# Reading an antibody interface with bacterial single-stranded DNA-binding protein

The target, a bacterial single-stranded DNA-binding protein: MLNRVILIGRLTRDPEVRFLPSGIQVTSLSIAVSRNFKDKNGEWREETSFFDIESYGKLAERVGSQLSKGYQILIEGSLRQDRWESSSGEKRSKVKIVADRIALLGKPGDRNTKSTSTDEDLDIPVEDFESDEDIPF

The starting antibody Fv: VH: QITLKESGPTLVKPTQTLTLTCTVSGFSLTSYDVHWIRQPPGKALEWLGVIYYNGNKGYNAAFMSRLTITKDNSKNQVVLTMNNMDPVDTATYYCARTREGSTGFEYWGQGTLVTVSS VL: DIQMTQSPSSLSASVGDRVTITCKASQDIDDKLAWYQQKPGKAPKLLIYDANKRVTGVPDRFSGSGYGTDFTFTISSLQPEDIATYFCQQTLALPLTFGQGTKLEIK

Computed backbone of the complex, before any changes:
């Protein structure tokens, strides 16, 4: 069985940090994912979707301390579904994205500030954290 | 059988330090976290903090400057120390443990009422 | 901190009545909510965890429901021994926080 989600987007706000009762850090991210396409009239249009991402443990610590609004990130993770019944007996569900790897791709204005970065922005590393820990729940 | 029991003084004067001991039985402190929770008379429960199985600690920010939680795994004891007590700290103090695989407190001590007055 | 608000603060009902108590969280806590019964002079007793799961040995008349911010605790047919104060607690995040309680009395 395969359950993988891969997204590239920009943070819409600073990360939100909380701690589970076990003491494990959870960092919540909100990202905007845009695509550009030509409509039937040949004009470029933009569609933006918003996704909430949760990260846990050591990954959460790094992203909670190192990321800020407007940063562009790559997220790899999986979908989790919560299901429940309302008080009236209606069946309900919610799908969440849980990250197990996040990489920083760029900060706001990097290319606009071009202080000449010659080399590839270069050694701005794609930092690739992978959690070996099970998701706490 | 899992049990927890709080012991310590029941009367403390303002500015003094409170020390309470939670003695546990039926489980190992190296395997389970223990929490401290208090209840002022007629008021809601307040979570104070936790000492984790590995010795790490978590404190409620409202109490963090004057609260210390420690344990002795071999004696099955968890100790709460709270400095600079004030009459508003009058409450029943509980130690508690969560149930395995859940997030609620299934096991509670009987509680000990600590009165802070001159 | 996540605030938990219960309603009503007190309630009188007759034996056999259906009793409903609500709890509202100041932010989304998923299903991470517990319900407790507390009788005078005693420690709280856990009845429901994860919003709707009954602890083994708790009578079927006790139930819970909800997800997100709005939660309901129900006693389907009130019994005389159910006189107590009932609390909710969020279990999502530290610091753990509790509702102010609902005092239940029999008419």
């Amino acid at each position: 069985m395969l359950n993988r989600v891969i997204l590239i987007g920009r943070l819409t706000r600073d990360p939100e940090v909380r701690f589970l009762p076990s003491g494990i850090q959870v960092t919540s991210l909100s990202i905007a994912v845009s695509r550009n396409f030509k409509d039937k009239n040949g004009e470029w249009r933009e569609e933006t979707s918003f996704f909430d991402i949760e990260s846990y443990g050591k990954l959460a610590e790094r992203v909670g301390s190192q990321l800020s609004k407007g940063y562009q990130i790559l997220i790899e993770g999986s979908l989790r579904q919560d299901r429940w019944e309302s008080s009236s007996g209606e069946k309900r569900s919610k799908v969440k994205i849980v990250a197990d790897r996040i990489a920083l791709l760029g900060k706001p204005g990097d290319r606009n500030t071009k202080s000449t970065s010659t080399d590839e922005d270069l050694d701005i590393p794609v930092e690739d954290f992978e959690s070996d820990e099970d998701i706490p729940f | 059988q899992i049990t927890l029991k709080e012991s310590g003084p029941t009367l403390v004067k303002p500015t003094q330090t409170l020390t309470l001991t939670c003695t546990v039985s039926g489980f190992s402190l190296t395997s389970y976290d223990v929490h401290w929770i208090r209840q002022p008379p007629g008021k809601a429960l307040e979570w104070l903090g936790v000492i984790y199985y590995n010795g790490n600690k978590g404190y409620n920010a409202a109490f963090m400057s004057r609260l210390t939680i420690t344990k002795d795994n071999s004696k099955n004891q968890v100790v709460l120390t709270m400095n600079n007590m004030d009459p508003v700290d009058t409450a029943t103090y509980y130690c508690a443990r969560t149930r395995e695989g859940s997030t609620g407190f299934e096991y509670w001590g009987q509680g000990t009422l600590v009165t802070v007055s001159s | 901190d996540i605030q938990m608000t219960q309603s009503p603060s007190s309630l009188s009902a007759s034996v056999g009545d259906r009793v409903t108590i609500t709890c509202k969280a100041s932010q989304d806590i998923d299903d991470k909510l517990a319900w407790y019964q507390q009788k005078p002079g005693k420690a709280p007793k856990l009845l429901i965890y994860d919003a709707n799961k009954r602890v083994t040995g708790v009578p079927d008349r006790f139930s819970g429901s909800g997800y997100g911010t709005d939660f309901t605790f129900t006693i389907s047919s009130l019994q005389p021994e159910d006189i107590a104060t009932y609390f909710c607690q969020q279990t999502l995040a530290l610091p753990l926080t509790f509702g102010q309680g609902t005092k239940l009395e029999i008419k």

Binder residues carry H: for the heavy chain or L: for the light chain, and target residues have no prefix. Numbering is sequential along each chain.

The site includes a target strand, Arg18 to Leu20, that bends through Pro21 and Ser22 to Gly23. CDR-L3 lies along this strand, and H:Tyr52 meets the bend. In a second patch, L:Asp28 and L:Asp30 form salt bridges with Lys94, L:Asp30 also pairs with Lys96, and framework residue L:Tyr67 rests against Asp82, Trp84 and Lys94.

Every structure and effect described here is computed, not measured. Each variant is compared with the working design, the best so far.

## 1. L:Leu94Ile

Problem: How would L:Leu94Ile change the interaction with the target?

Solution: It is predicted to weaken it. In CDR-L3, L:Leu94 makes a backbone-to-backbone hydrogen bond with Phe19 and lies against Leu20 and Pro21. With Ile, the complex cannot be modelled reliably. The two residues are equally large, so branching next to the backbone may be what disturbs the pairing.

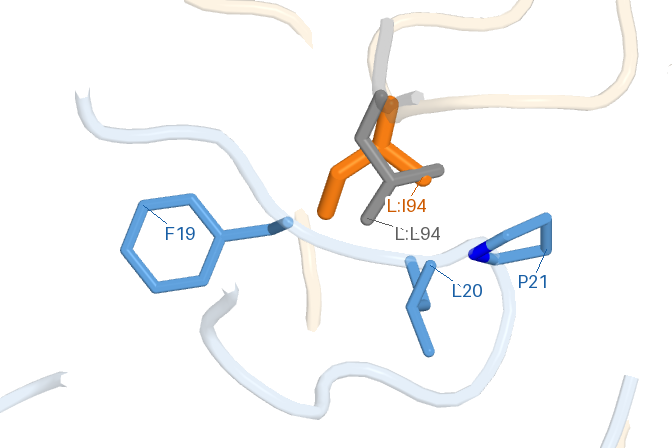
L:Leu94Ile, with the old side chain gray, the new one orange, and target residues Phe19, Leu20 and Pro21 blue. Only one of the repeated predictions is pictured each time, with dashes for its possible hydrogen bonds; the text goes by what most predictions agree on, which may be fewer bonds.

## 2. H:Tyr52Val

Problem: True or false: H:Tyr52Val would boost predicted affinity.

Solution: False; predicted affinity falls sharply. This CDR-H2 tyrosine covers Ser22 and Gly23 and hydrogen bonds to the backbone of Pro21 and Gly23. The Val variant has no dependable placement, plausibly because a short side chain cannot cover the bend as a ring does.

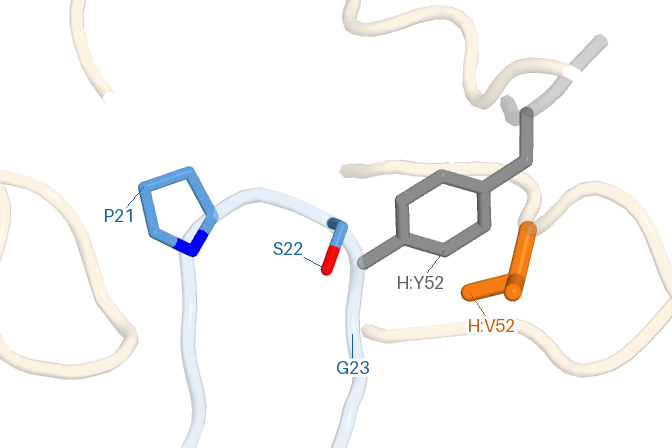
H:Tyr52Val beside target Pro21, Ser22 and Gly23.

## 3. L:Asp30Glu + L:Leu92Phe + L:Leu94Phe

Problem: Could L:Asp30Glu + L:Leu92Phe + L:Leu94Phe boost modelled binding?

Solution: No, binding is expected to weaken. The original residues engage the two target lysines, Arg18, and Phe19 through Pro21, respectively. The variant's contacts are too uncertain to read. Position 94 is a suspect, given the Ile result, but this comparison cannot separate the substitutions.

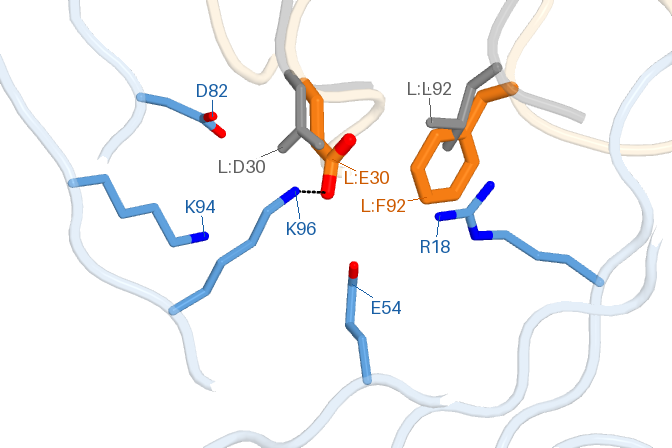
L:Asp30Glu and L:Leu92Phe with target Arg18, Asp82, Lys94 and Lys96.

## 4. L:Leu94Trp

Problem: How would L:Leu94Trp change the interaction?

Solution: It is predicted to weaken it greatly, and no trustworthy bound arrangement emerges. Trp is hydrophobic like Leu, but its double ring may be too bulky to sit by Leu20 and Pro21 while the backbone pairs with Phe19.

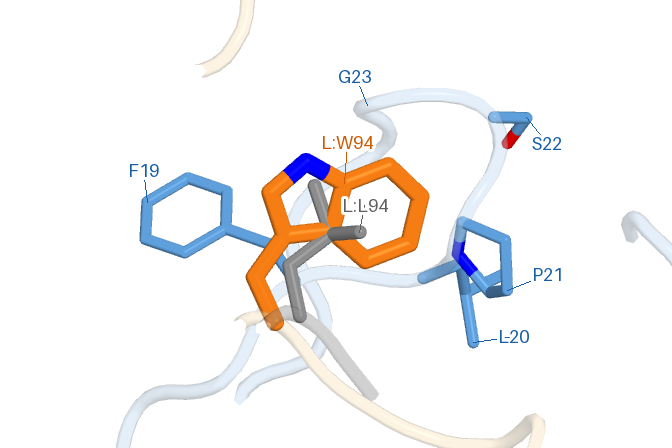
L:Leu94Trp laid onto the earlier design's pose, near target Phe19 through Gly23.

## 5. H:Ser102Asp

Problem: True or false: H:Ser102Asp would raise predicted affinity.

Solution: True, predicted affinity rises greatly, and this variant becomes the working design. Ser at this CDR-H3 position has no lasting contact with the target. Asp rests against Pro21 and hydrogen bonds to the Ser22 backbone, while L:Leu92 gains a backbone hydrogen bond to Arg18. A carboxylate is a good acceptor for a backbone NH, so Asp may anchor the bend.

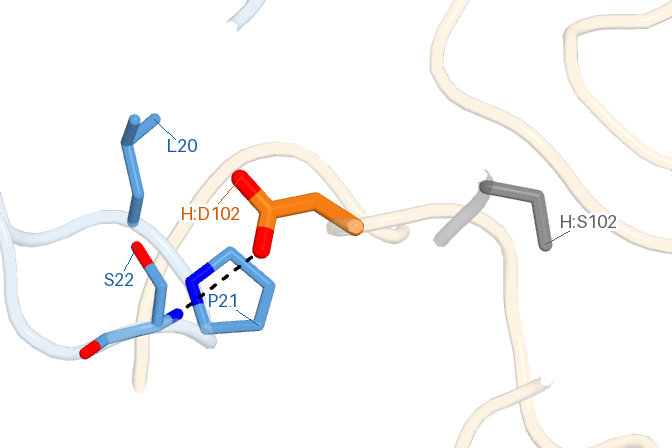
H:Ser102Asp near target Leu20, Pro21 and Ser22, with the old binder laid onto the new pose.

## 6. H:Asp102Leu

Problem: Could H:Asp102Leu strengthen modelled binding?

Solution: No, binding is expected to drop steeply. Leu resembles Asp in shape, but its side chain cannot hydrogen bond to the Ser22 backbone. The variant cannot be placed with confidence, so the need for polarity is an inference.

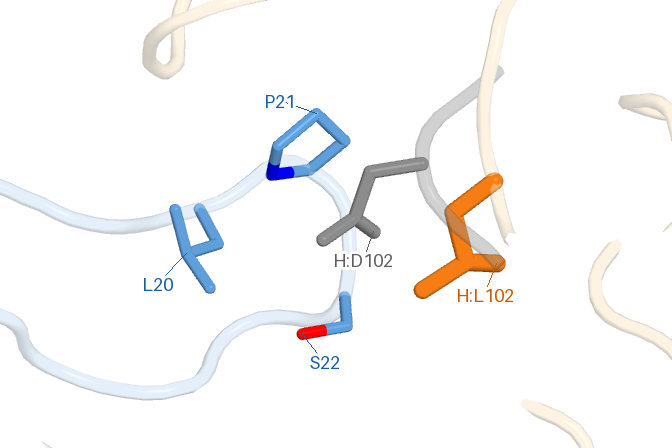
H:Asp102Leu beside target Leu20, Pro21 and Ser22.

## 7. H:Asp102Glu

Problem: How would H:Asp102Glu change the interaction?

Solution: It is predicted to weaken it. Glu keeps the charge and the contact with Pro21, and it still hydrogen bonds to Ser22, though no longer to the backbone. Its extra methylene probably carries the carboxylate past the best spot.

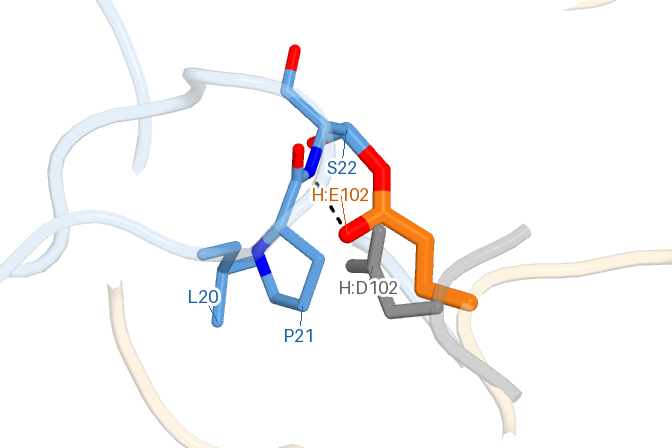
H:Asp102Glu with target Leu20, Pro21 and Ser22.

## 8. L:Leu92Val + L:Ala93Leu + L:Leu94Met

Problem: True or false: L:Leu92Val + L:Ala93Leu + L:Leu94Met would boost computed affinity.

Solution: False; computed affinity goes far down. In the working design, L:Leu92 and L:Ala93 lie against Arg18, and backbone hydrogen bonds link L:Leu92 to Arg18 and L:Leu94 to Phe19. The variant yields no reliable complex. All three replacements are nonpolar, which suggests that shape matters along this strand, though none can be blamed individually.

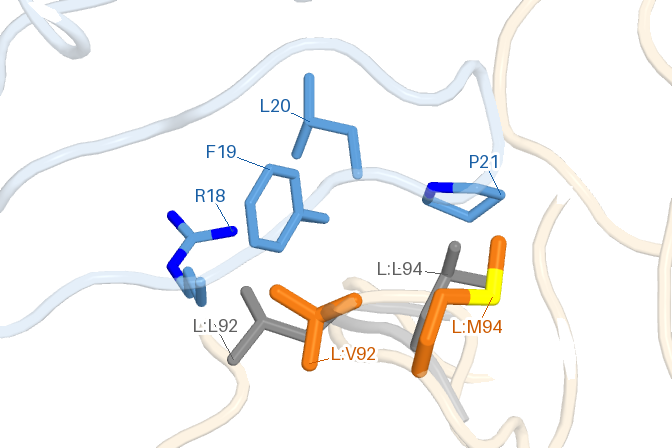
L:Leu94Met and L:Leu92Val laid onto the earlier design's pose, along target Arg18 through Pro21.

## 9. H:Tyr52Phe + L:Asn52Ser + L:Thr91Leu

Problem: Could H:Tyr52Phe + L:Asn52Ser + L:Thr91Leu boost modelled binding?

Solution: Yes, binding is expected to improve, and all three enter the working design. H:Phe52 gives up the tyrosine's hydrogen bonds but still covers Ser22 and Gly23, suggesting that the ring matters more than the hydroxyl.

Neither L:Asn52 nor L:Ser52, in CDR-L2, holds a contact with the target, and L:Leu91 only grazes Pro21, as Thr does. Elsewhere, L:Leu94 picks up contact with Leu20. These small changes do not reveal which substitution brings the gain.

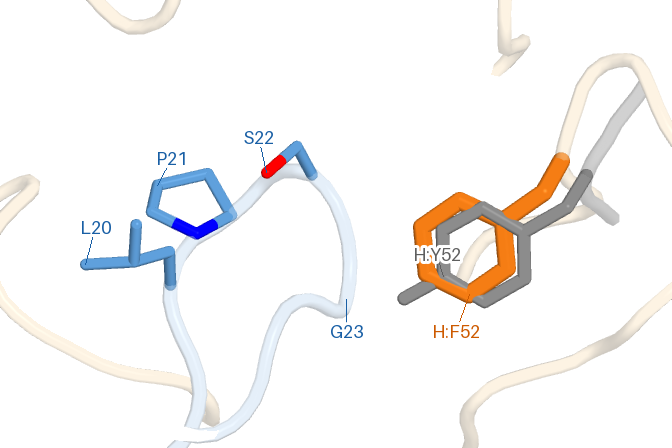
H:Tyr52Phe beside target Leu20 through Gly23.

## 10. L:Leu94Tyr

Problem: How would L:Leu94Tyr change the interaction?

Solution: It is predicted to weaken it severely. L:Leu94 now nestles against Phe19, Leu20 and Pro21, whereas the Tyr variant's position on the target is uncertain. As with Trp, a rigid ring seems a poor fit for a space that suits Leu.

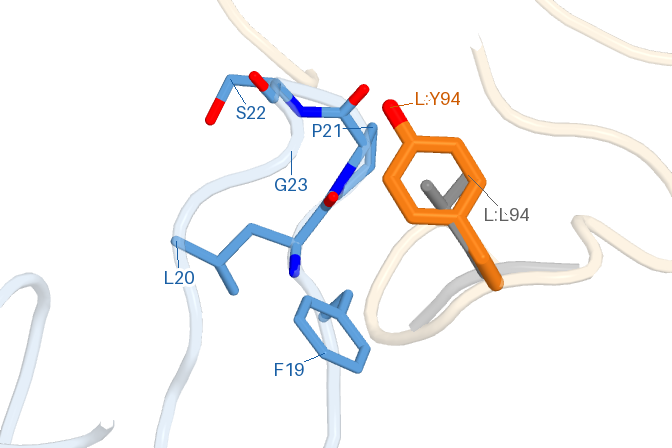
L:Leu94Tyr laid onto the earlier design's pose, near target Phe19 through Gly23.

## 11. H:Asp102Ser

Problem: True or false: H:Asp102Ser would raise the current working design's predicted affinity.

Solution: False; predicted affinity drops sharply. Ser still touches Pro21, but the hydrogen bond to the Ser22 backbone disappears. This points to that bond, or the charge behind it, as the main contribution of Asp.

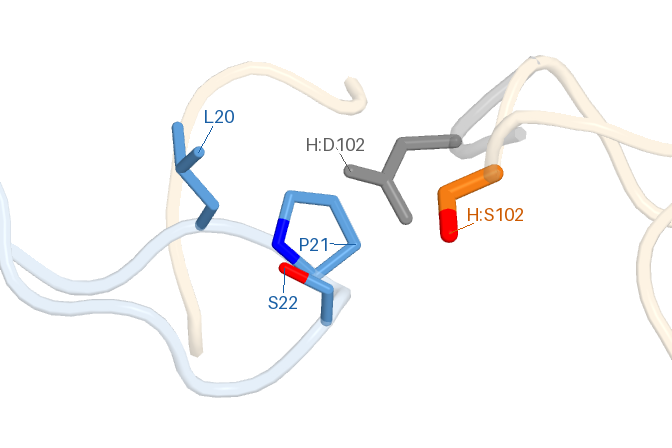
H:Asp102Ser beside target Leu20, Pro21 and Ser22.

## 12. H:Asp33Tyr + H:Asp102Phe + L:Leu91His

Problem: Could H:Asp33Tyr + H:Asp102Phe + L:Leu91His strengthen modelled binding?

Solution: No, binding is expected to be much weaker. The binder shifts on the target. In CDR-H1, H:Tyr33 presses against Ser22, which H:Asp33 only brushes. H:Phe102 also meets Ser22, but loses the Pro21 contact and the backbone hydrogen bond. L:His91, like Leu, hardly reaches Pro21. Added rings apparently cannot make up for the polar anchor, although the individual effects are unresolved.

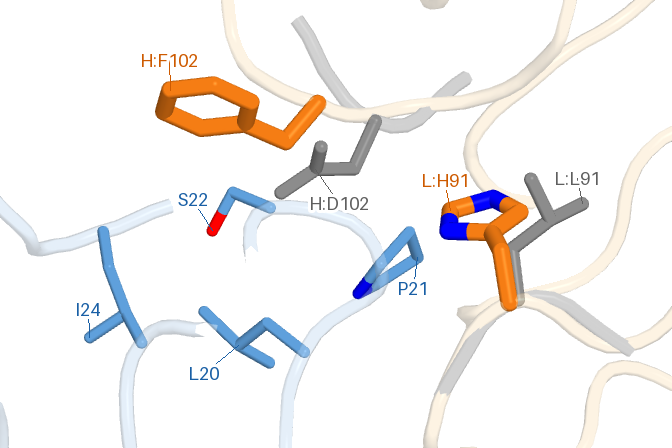
H:Asp102Phe and L:Leu91His with target Leu20, Pro21, Ser22 and Ile24.

## 13. L:Asp30Glu

Problem: How would L:Asp30Glu change the interaction?

Solution: It is predicted to leave it about the same, and the working design keeps Asp. Either acid at this CDR-L1 position forms a salt bridge with Lys96 while sitting near the like-charged Asp82. Glu also approaches Glu54, and L:Tyr67 loses contact with Lys94. In a patch of such mixed charge, extra reach seems to offer little.

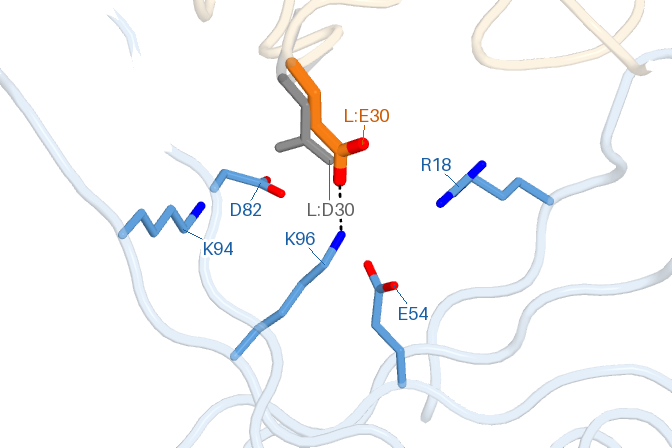
L:Asp30Glu among target Glu54, Asp82, Lys94 and Lys96.

## 14. H:Phe52Tyr + H:Asp102Ser + L:Asp30Glu

Problem: True or false: H:Phe52Tyr + H:Asp102Ser + L:Asp30Glu would boost computed affinity.

Solution: False; computed affinity goes down. H:Tyr52 regains its hydrogen bonds to the Pro21 and Gly23 backbone, and L:Glu30 keeps the bridge to Lys96. H:Ser102, however, loses the bond to Ser22 and only skims Pro21. Since that substitution is costly alone and L:Asp30Glu is roughly neutral, it is the likeliest cause.

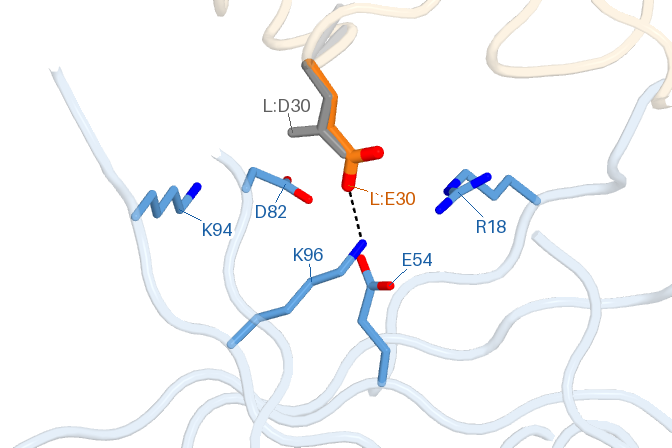
L:Asp30Glu with target Arg18, Glu54, Asp82, Lys94 and Lys96.

## 15. H:Asp102Leu + L:Leu92Asp + L:Ala93Leu

Problem: Could H:Asp102Leu + L:Leu92Asp + L:Ala93Leu boost modelled binding?

Solution: No, a large loss of binding is predicted. Both light-chain positions face Arg18, where an acid could in principle form a salt bridge, but no credible complex emerges to show one. H:Asp102Leu removes the carboxylate that holds Ser22 and is already very costly alone, so little can be concluded about the other two.

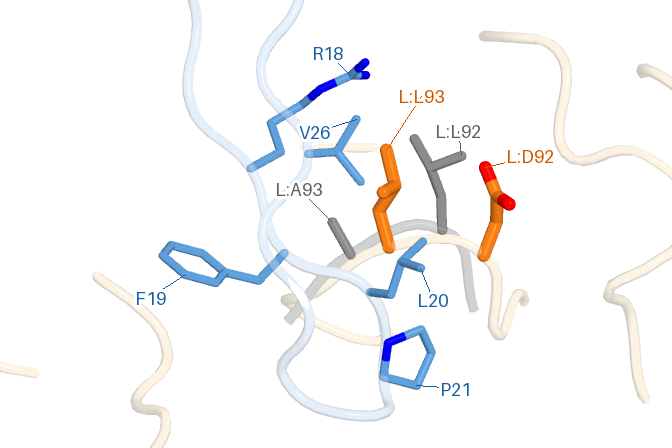
L:Ala93Leu and L:Leu92Asp near target Arg18 through Pro21 and Val26.

## 16. L:Leu92Phe

Problem: How would L:Leu92Phe change the interaction?

Solution: It is predicted to strengthen it, and Phe joins the working design. Both residues lie against Arg18 and make a backbone hydrogen bond to it, so the contacts alone do not explain the gain. An aromatic face may suit arginine's flat, positive group better. The result also makes L:Leu94Phe the likely liability in variant 3.

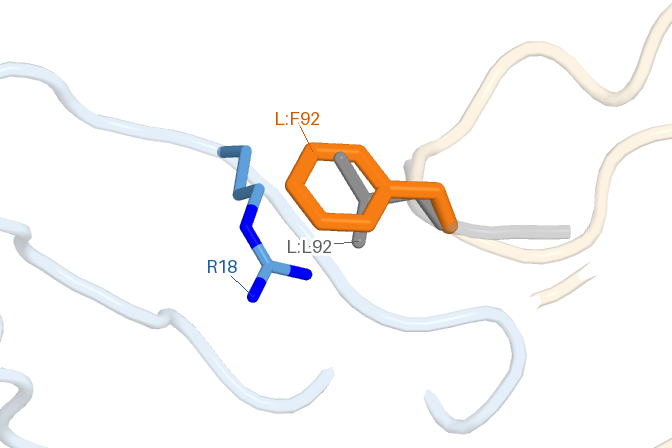
L:Leu92Phe beside target Arg18.

## What this target wants from a binder

The best design overall is variant 16: VH: QITLKESGPTLVKPTQTLTLTCTVSGFSLTSYDVHWIRQPPGKALEWLGVIFYNGNKGYNAAFMSRLTITKDNSKNQVVLTMNNMDPVDTATYYCARTREGDTGFEYWGQGTLVTVSS VL: DIQMTQSPSSLSASVGDRVTITCKASQDIDDKLAWYQQKPGKAPKLLIYDASKRVTGVPDRFSGSGYGTDFTFTISSLQPEDIATYFCQQLFALPLTFGQGTKLEIK

It carries H:Tyr52Phe + H:Ser102Asp + L:Asn52Ser + L:Thr91Leu + L:Leu92Phe. Its interface is modelled with confidence, and it is predicted to bind far better than the start.

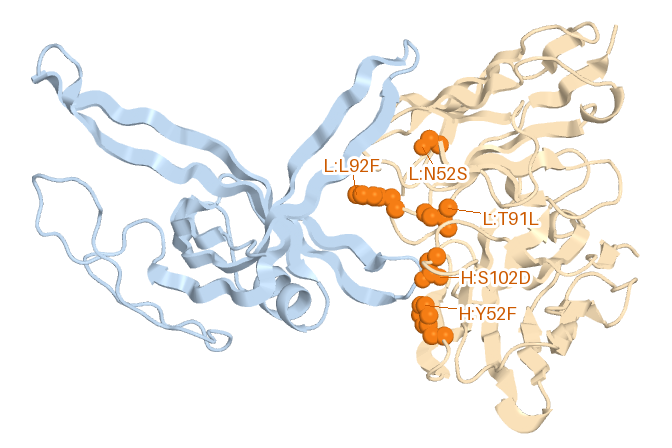
The whole final complex, with the target pale blue, the binder pale orange, and side chains that differ from the start as orange spheres.

Along the target strand, the predictions favor CDR-L3 backbone hydrogen bonds supported by well-fitted nonpolar side chains. L:Phe92 and the small L:Ala93 meet Arg18, while L:Leu94 spans Phe19 to Pro21. L:Leu91 and L:Leu96 also rest on Pro21.

At the bend, they favor an aromatic ring at H:52 and a short acid at H:102. Asp outperforms Ser, Glu and Leu there, probably by reaching the Ser22 backbone, although the final model shows only its contact with Pro21. In the second patch, either acid at L:30 pairs with Lys96. L:Tyr67 keeps its contacts with Asp82, Trp84 and Lys94, but no variant tests its importance.

The predictions argue against Ile or bulky rings at L:94, shrinking H:52 to Val, and trading H:Asp102 for a longer or uncharged side chain.